Q: What chemical problem does this site pose?

A: The target, a DUF3231 family protein from Paenibacillus, presents a mostly helical surface where greasy side chains lie beside charged and polar ones. A binder has to cover the former while accommodating the latter. All structures and binding effects here are computed, not measured.

Q: The target sequence is: MTTIWDTVKSMLGSLTDEEPKPPLHVGEVMSLWTLLTIYEEGQLVYEVALNTTTDPELRHAVENAVKESLEDVQMIKQFLIQESVPLPPVAMAKPDSNPAGIPPGVKFTDEELANFIMGKISACIALCGQSISQCLRTDVSVMLFRSMGRLLQYSAPYRALMRKRGWIKVPPYYYPPGG

The starting design, a 94-residue minibinder and the first baseline, is: SKYRNQMYKDMIIFNTLQAFLAYSPQEKLSLLISSVKVLIAYAKDNGTTKVEELQDLLADFLAKKEAGDVTADEIEEIFAELEVITNEVEAEVN

Predicted complex (target, then binder):
């Protein structure tokens, strides 16, 4: 009988590359470079959300997203530097602003912010899955798998908050005929 | 049922694998807490004798998470402890 722990150990043991590792192919480079770009631009979106939101639970969720993504950002950066891949350019940080001072025509609602952030998380999960499918280097696929797992872990309580607030856009439910 | 037990196992495998791959002891602990919550559900659903022991472990892990000072060595001890009790739960179910 194969135990849960035997399965995990087997999976970990299979996640290796022969040395010397091949160079990154263009797809691996593009995937990591794009993911890093999205994460770094995502920090700006989080900064806007923190400067805009008046909902304490959304603020807390965004603050957690900022903290949790920093590890992924740093690990991807270090990997790209080690592989001699130039880093993407990084935009200037946003200054702190008073939410009460934002003109109505440029102020996102909390619902809009939440949906925009969830859309970004969903796009990152999709990118990770697509990118893993084309990896030849196991170390790259593991980095992408780990990032996808973090995004999934974060998205569940984030979606729960959105549901509590009524911010979720629900597709029509399927109702079987004849029931 | 057979499908429900497999779903529990898949979730435990996923969370545990992610914990091994995570970068920091704090992230590893969070993932292991998630794994233990599923293991509790699995143990309960199958009427095992391990539910109370698992609930005590969960309480200990939550306290460590709140304290925010878990070390890499403590994480390795937690992995070893979870291997033992997970195997015991599976032995009772199978």
């Amino acid at each position: 009988m194969t135990t849960i722990w035997d399965t995990v150990k087997s999976m970990l043991g299979s996640l290796t590359d022969e040395e010397p590792k091949p160079p990154l192919h263009v797809g691996e480079v593009m995937s990591l470079w794009t993911l890093l770009t999205i994460y770094e631009e995502g920090q700006l979106v989080y900064e806007v959300a923190l400067n805009t939101t008046t909902d304490p639970e959304l603020r807390h969720a965004v603050e957690n997203a900022v903290k949790e993504s920093l590890e992924d950002v740093q690990m991807i950066k270090q990997f790209l530097i080690q592989e001699s891949v130039p880093l993407p350019p990084v935009a200037m940080a946003k200054p702190d602003s008073n939410p009460a001072g934002i003109p109505p025509g440029v102020k996102f609602t909390d619902e809009e912010l939440a949906n925009f952030i969830m859309g970004k998380i969903s796009a990152c999960i999709a990118l990770c899955g697509q990118s893993i499918s084309q990896c030849l280097r196991t170390d790259v696929s593991v980095m992408l798998f780990r990032s996808m797992g973090r995004l999934l872990q974060y998205s569940a309580p984030y979606r729960a908050l959105m549901r509590k607030r009524g911010w979720i856009k629900v597709p029509p439910y399927y109702y079987p005929p004849g029931g | 049922s057979k499908y429900r037990n497999q779903m529990y196992k898949d979730m435990i495998i996923f969370n545990t694998l992610q914990a091994f791959l995570a970068y920091s002891p704090q992230e590893k602990l969070s993932l292991l807490i998630s794994s233990v919550k599923v293991l509790i559900a699995y143990a309960k659903d199958n009427g095992t004798t391990k539910v109370e022991e698992l609930q005590d472990l969960l309480a200990d892990f939550l306290a460590k998470k709140e304290a925010g000072d878990v070390t890499a060595d403590e994480i390795e001890e937690i992995f070893a402890e979870l291997e033992v009790i997970t195997n015991e739960v599976e032995a009772e179910v199978n």

How does the binder substitution K9M alter the interaction?

A: It is predicted to leave it unaltered. Lysine and methionine both rest against target Ile4 from the binder's first helix, suggesting the charge matters little.

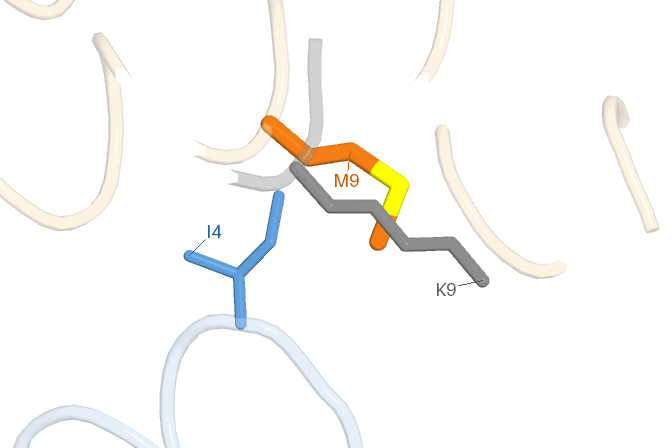
K9M beside target Ile4, with the old side chain gray, the new one orange and target residues blue. Each close-up shows one of several predicted models, with close polar atoms joined by dashes; the text follows the consensus of the predictions, so the two can differ.

Q: Which binds more tightly, the baseline or a candidate with Y23I and L82D?

A: The baseline, by prediction. Loop residue Tyr23 touches target Glu71 and Met75 and hydrogen-bonds to Arg146; isoleucine only touches Arg146. Asp82, in helix four, adds a hydrogen bond to target Trp5 but puts charge against its ring. Either change could be responsible.

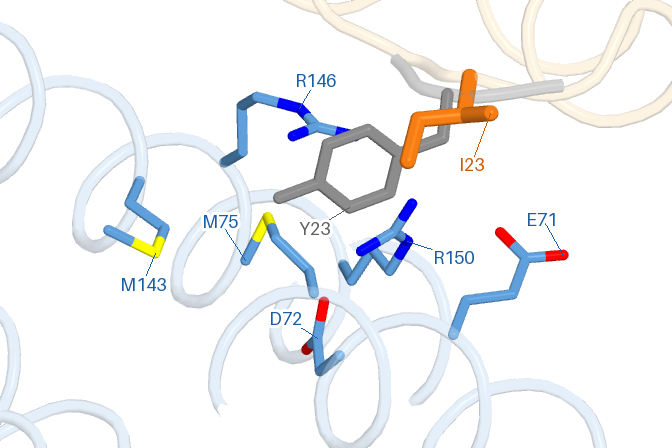
Y23I beside target Glu71, Met75 and Arg146.

Q: Do I12V and A22V strengthen or weaken the complex?

A: They weaken the modelled complex. Val12 still meets target Ile4, while loop position 22 loses a marginal contact with target Arg146. These small differences offer no clear explanation.

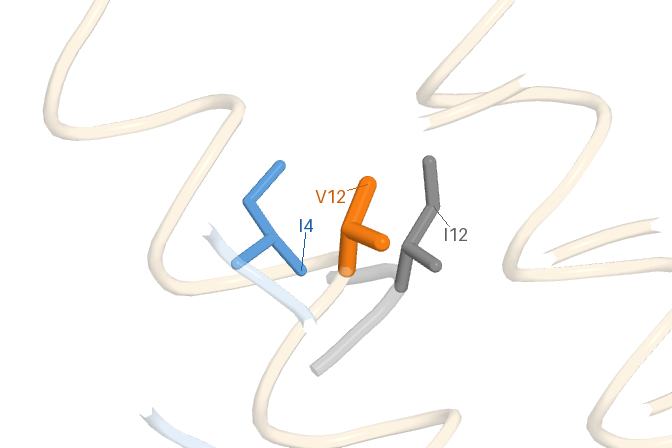
I12V beside target Ile4.

Q: Does binding survive Q18E, E27D and F79W intact?

A: No, predicted binding falls sharply, and no reliable pose emerges. In the baseline, Gln18 hydrogen-bonds to the backbone of target Phe145, Glu27 in helix two forms salt bridges with target Arg146 and Arg150, and Phe79 touches target Trp5. The blame cannot be divided.

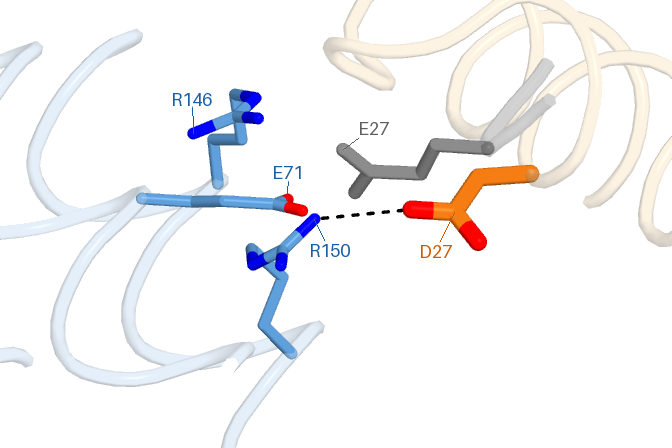
E27D beside target Glu71, Arg146 and Arg150.

Q: What's the likely effect of Q18M with L82V?

A: Likely a gain in binding, and this candidate becomes the baseline. Met18 trades the backbone hydrogen bond for contact with target Arg146 and Gly149, while Val82 stays against target Trp5. Binder Phe14 also reaches target Gln153. Methionine may suit the exposed surface at glycine, but neither substitution is isolated.

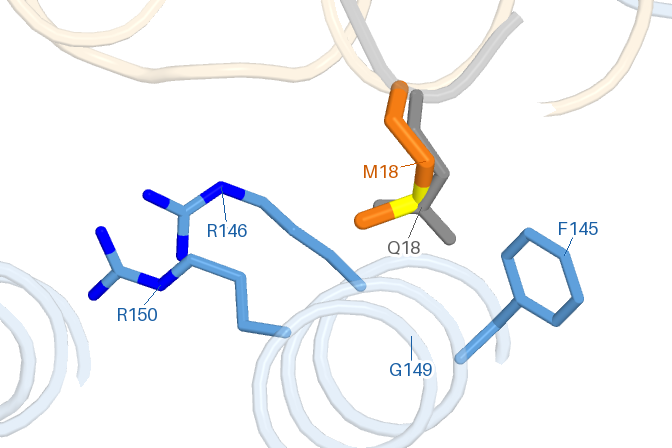
Q18M beside target Phe145, Arg146 and Gly149.

Q: How does F20I alter the interaction?

A: The predicted interaction is diminished. Phe20, in helix one, spans target Trp5, Val8 and Leu12. Isoleucine misses Val8, and binder Leu17 and Val82 lose contacts too. The shorter, branched side chain probably fills this space less well.

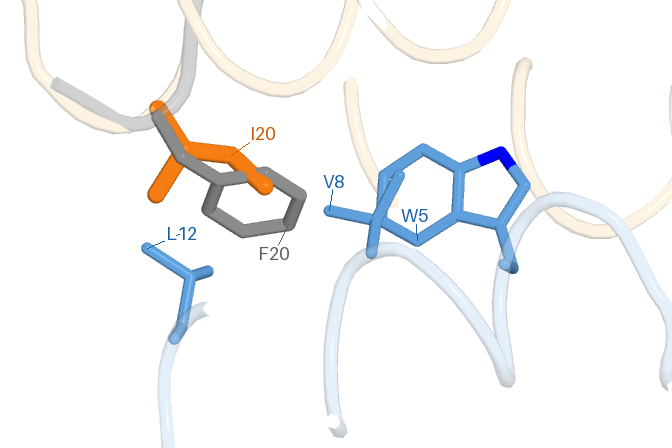
F20I beside target Trp5, Val8 and Leu12.

Q: Which binds more tightly, the L31N candidate or the baseline?

A: The candidate is predicted to, and it becomes the baseline. Leu31, in helix two, only grazes target Gln153, whereas asparagine hydrogen-bonds to it. Pairing one amide with another plausibly explains the gain.

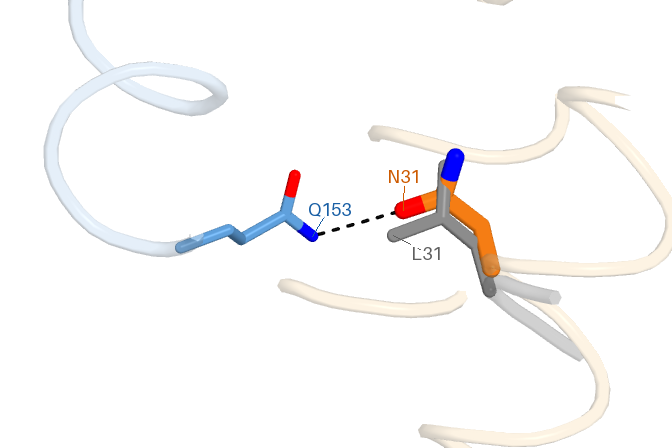
L31N beside target Gln153.

Q: Does E83K strengthen or weaken the complex?

A: Neither, in the prediction, so Glu83 stays. Both side chains lie against target Trp5 from helix four, presumably through their carbon stems, which tolerates the charge reversal.

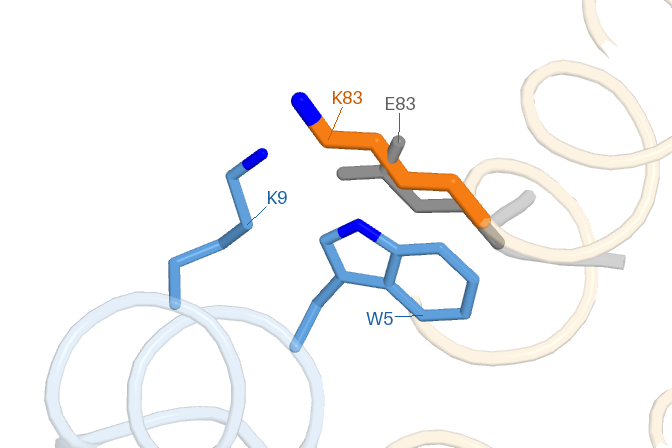
E83K beside target Trp5 and Lys9.

Q: Does binding survive F14Q and L21M intact?

A: No, it is predicted to weaken greatly, with no dependable pose. Baseline Phe14 covers target Gly149 and Gln153, and Leu21 nestles against target Leu12, Val142 and Phe145. Losing the ring or reshaping the leucine could each disturb the fit.

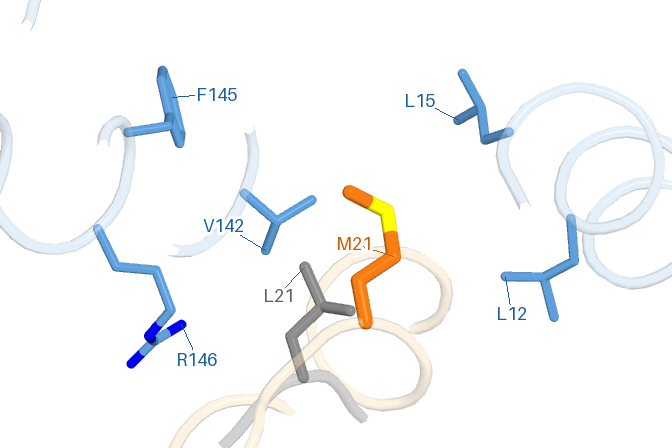
L21M beside target Leu12, Val142 and Phe145.

Q: What's the likely effect of F20M?

A: Likely no real change, and Phe20 stays. Methionine keeps contact with target Trp5, Val8 and Leu12. Set beside the isoleucine result, this suggests that reach matters more than aromaticity.

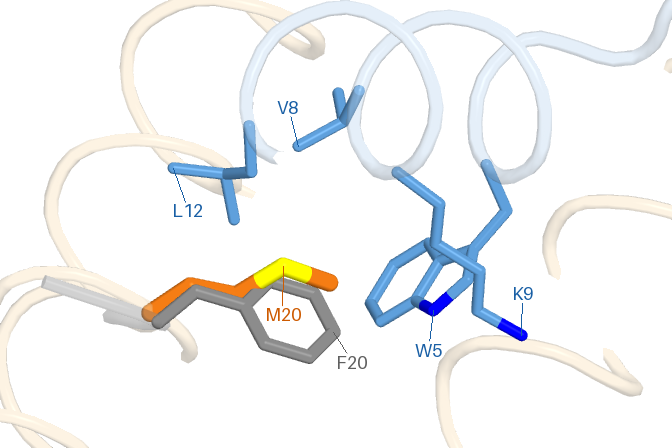
F20M beside target Trp5, Val8 and Leu12.

Q: How do I12E, E27K and N94W alter the interaction?

A: The computed interaction is greatly diminished, leaving no trustworthy pose. Glu12 puts charge where isoleucine met target Ile4, Lys27 replaces the acidic partner of target Arg146 and Arg150, and Trp94 adds bulk at the tail, by target Met1. The charges are plausible culprits, though unseparated.

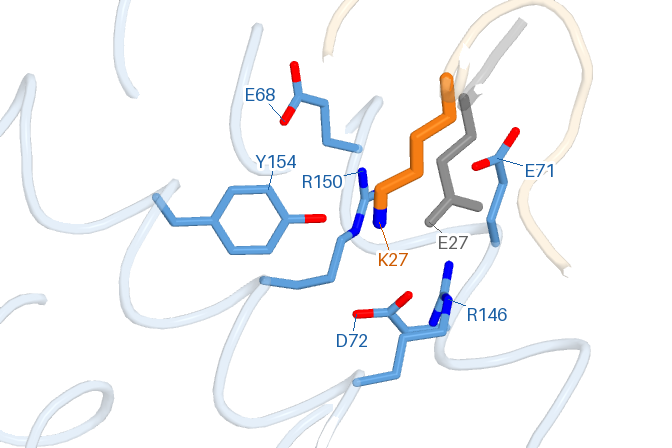
E27K laid onto the earlier design's pose, beside target Glu71, Arg146 and Arg150.

Q: Which binds more tightly, the baseline or a candidate with I13L, L17F and S34N?

A: The candidate, by prediction, and all three substitutions carry forward. In helix one, Phe17 keeps leucine's contacts with target Val8, Leu12 and Phe145 and adds Met11 and Leu15. Leu13 retains target Ile4, Thr7 and Met11 but releases Val8. Asn34 just brushes target Gln153, where serine had no stable contact. The ring's wider coverage may help, but the credit belongs to the set.

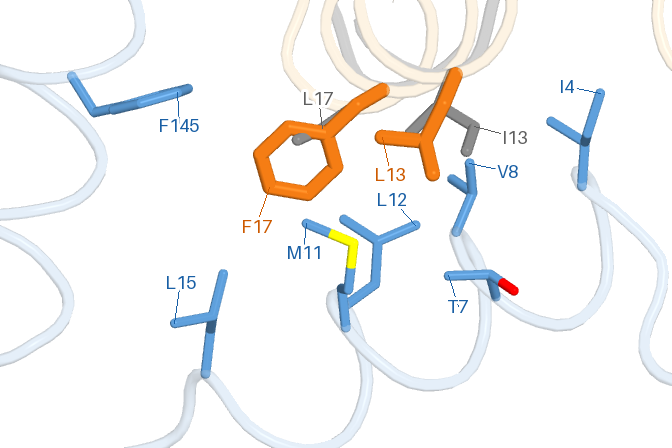
L17F and I13L beside target Ile4, Val8, Met11, Leu12, Leu15 and Phe145.

Q: Do F14T and E83R strengthen or weaken the complex?

A: They weaken it in the model. Thr14 loses the ring's contacts with target Gly149 and Gln153. Arg83 still touches target Trp5 but gives up glutamate's salt bridge to target Lys9. Since lysine was tolerated at 83 earlier, the missing ring seems the likelier cause.

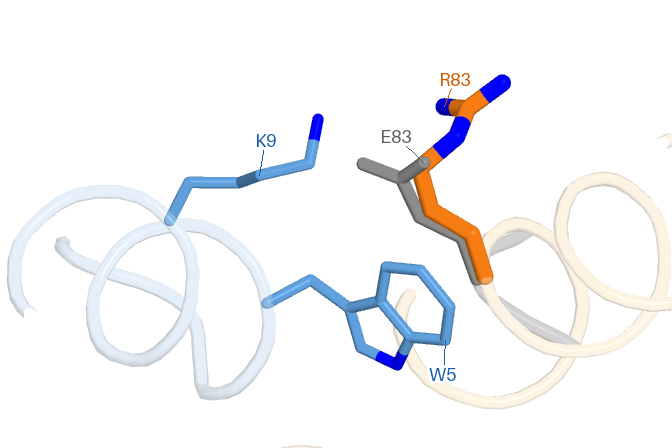
E83R beside target Trp5 and Lys9.

Q: Does binding survive F17Y intact?

A: No, predicted binding weakens. Tyrosine touches the same target residues as phenylalanine, so the contacts alone do not explain it. Its hydroxyl may be costly to bury among nonpolar side chains.

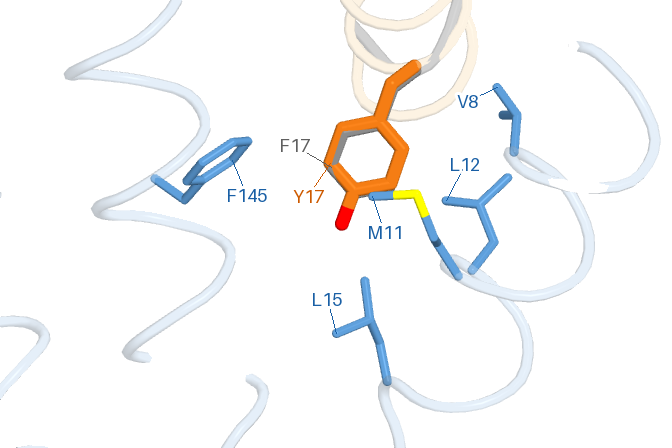
F17Y beside target Val8, Met11, Leu12, Leu15 and Phe145.

Q: What's the likely effect of L13E with F14I?

A: Likely a loss in binding. Glu13 exchanges target Met11 for Val8 and brings charge into greasy surroundings, while Ile14 no longer holds target Gly149 and Gln153. Both could contribute.

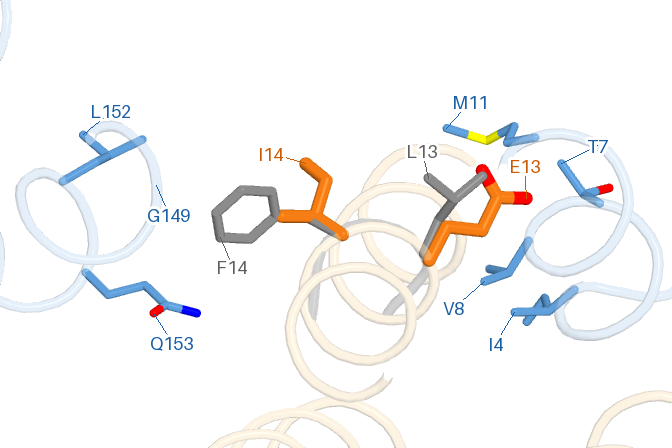
L13E and F14I beside target Ile4, Val8, Met11, Gly149 and Gln153.

Q: How do L21K, E27D and L32M alter the interaction?

A: The predicted interaction is much diminished. Lys21 loses leucine's contact with target Phe145 and sits against target Leu12 and Val142, with a backbone hydrogen bond to Arg146. Asp27 keeps the salt bridge to target Arg146 and adds Arg150, and Met32 remains on target Trp5. Lysine's charge in a nonpolar spot is the leading suspect, though not isolated.

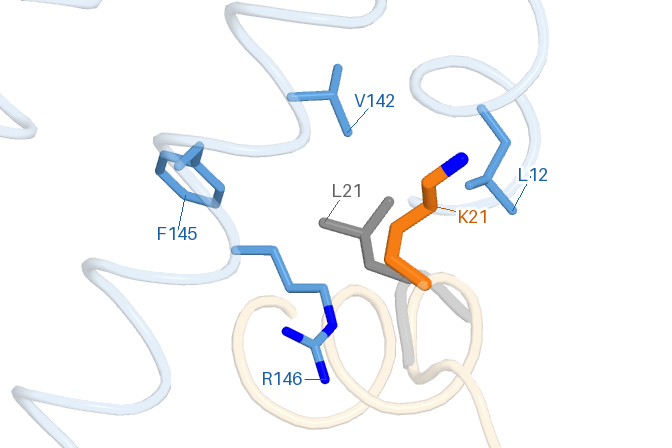
L21K beside target Leu12, Val142, Phe145 and Arg146.

Q: Which binds more tightly, the baseline or a candidate with L13Y and F20V?

A: The baseline is expected to. Tyr13 gains target Val8 but loses Ile4 and Met11. Val20 keeps target Leu12 but leaves Trp5 and Val8, consistent with a need for reach there.

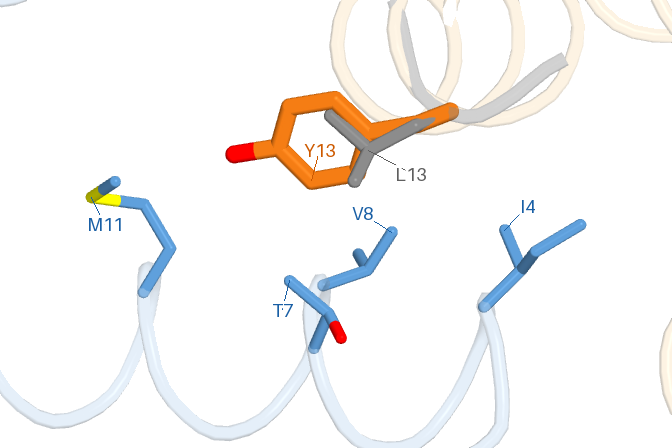
L13Y beside target Ile4, Thr7, Val8 and Met11.

Q: Which design is best overall?

A: The one carrying Q18M, L82V, L31N, I13L, L17F and S34N, predicted to bind far better than the start.

Its sequence is: SKYRNQMYKDMILFNTFMAFLAYSPQEKLSNLINSVKVLIAYAKDNGTTKVEELQDLLADFLAKKEAGDVTADEIEEIFAEVEVITNEVEAEVN

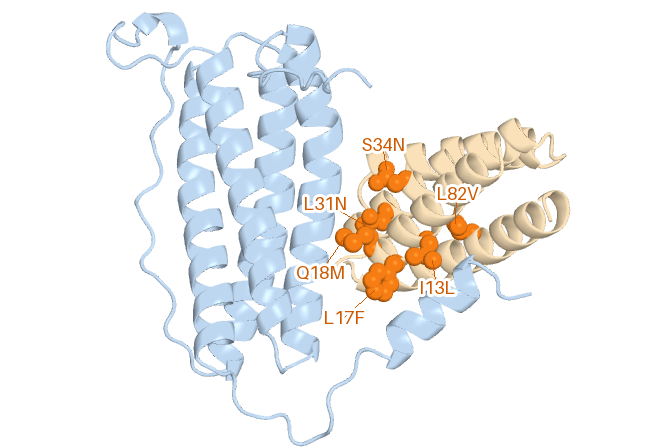
The final complex, with the target pale blue, the binder pale orange and side chains that differ from the start as orange spheres.

Q: What does this target want from a binder?

A: The predictions favor a largely nonpolar first helix. Binder Ile12 and Leu13 cover target Ile4, Phe17 spreads from target Val8 and Met11 to Phe145, and Leu21 meets target Val142 and Phe145. Position 20 suits phenylalanine or methionine, long enough to span target Trp5, Val8 and Leu12. Binder Phe14 and Met18 cover target Gly149, while Leu32, Phe79 and Val82 gather around target Trp5.

Polar partners are favored alongside: Asn31 for target Gln153 and, less certainly, Glu27 for target Arg146. Binder positions 9 and 83 appear more forgiving.

The predictions disfavor tyrosine at binder position 17 and short, branched side chains at 20. They also caution against charge at 12, 13 or 21 and against losing Phe14 or Tyr23, though that evidence comes only from combined substitutions.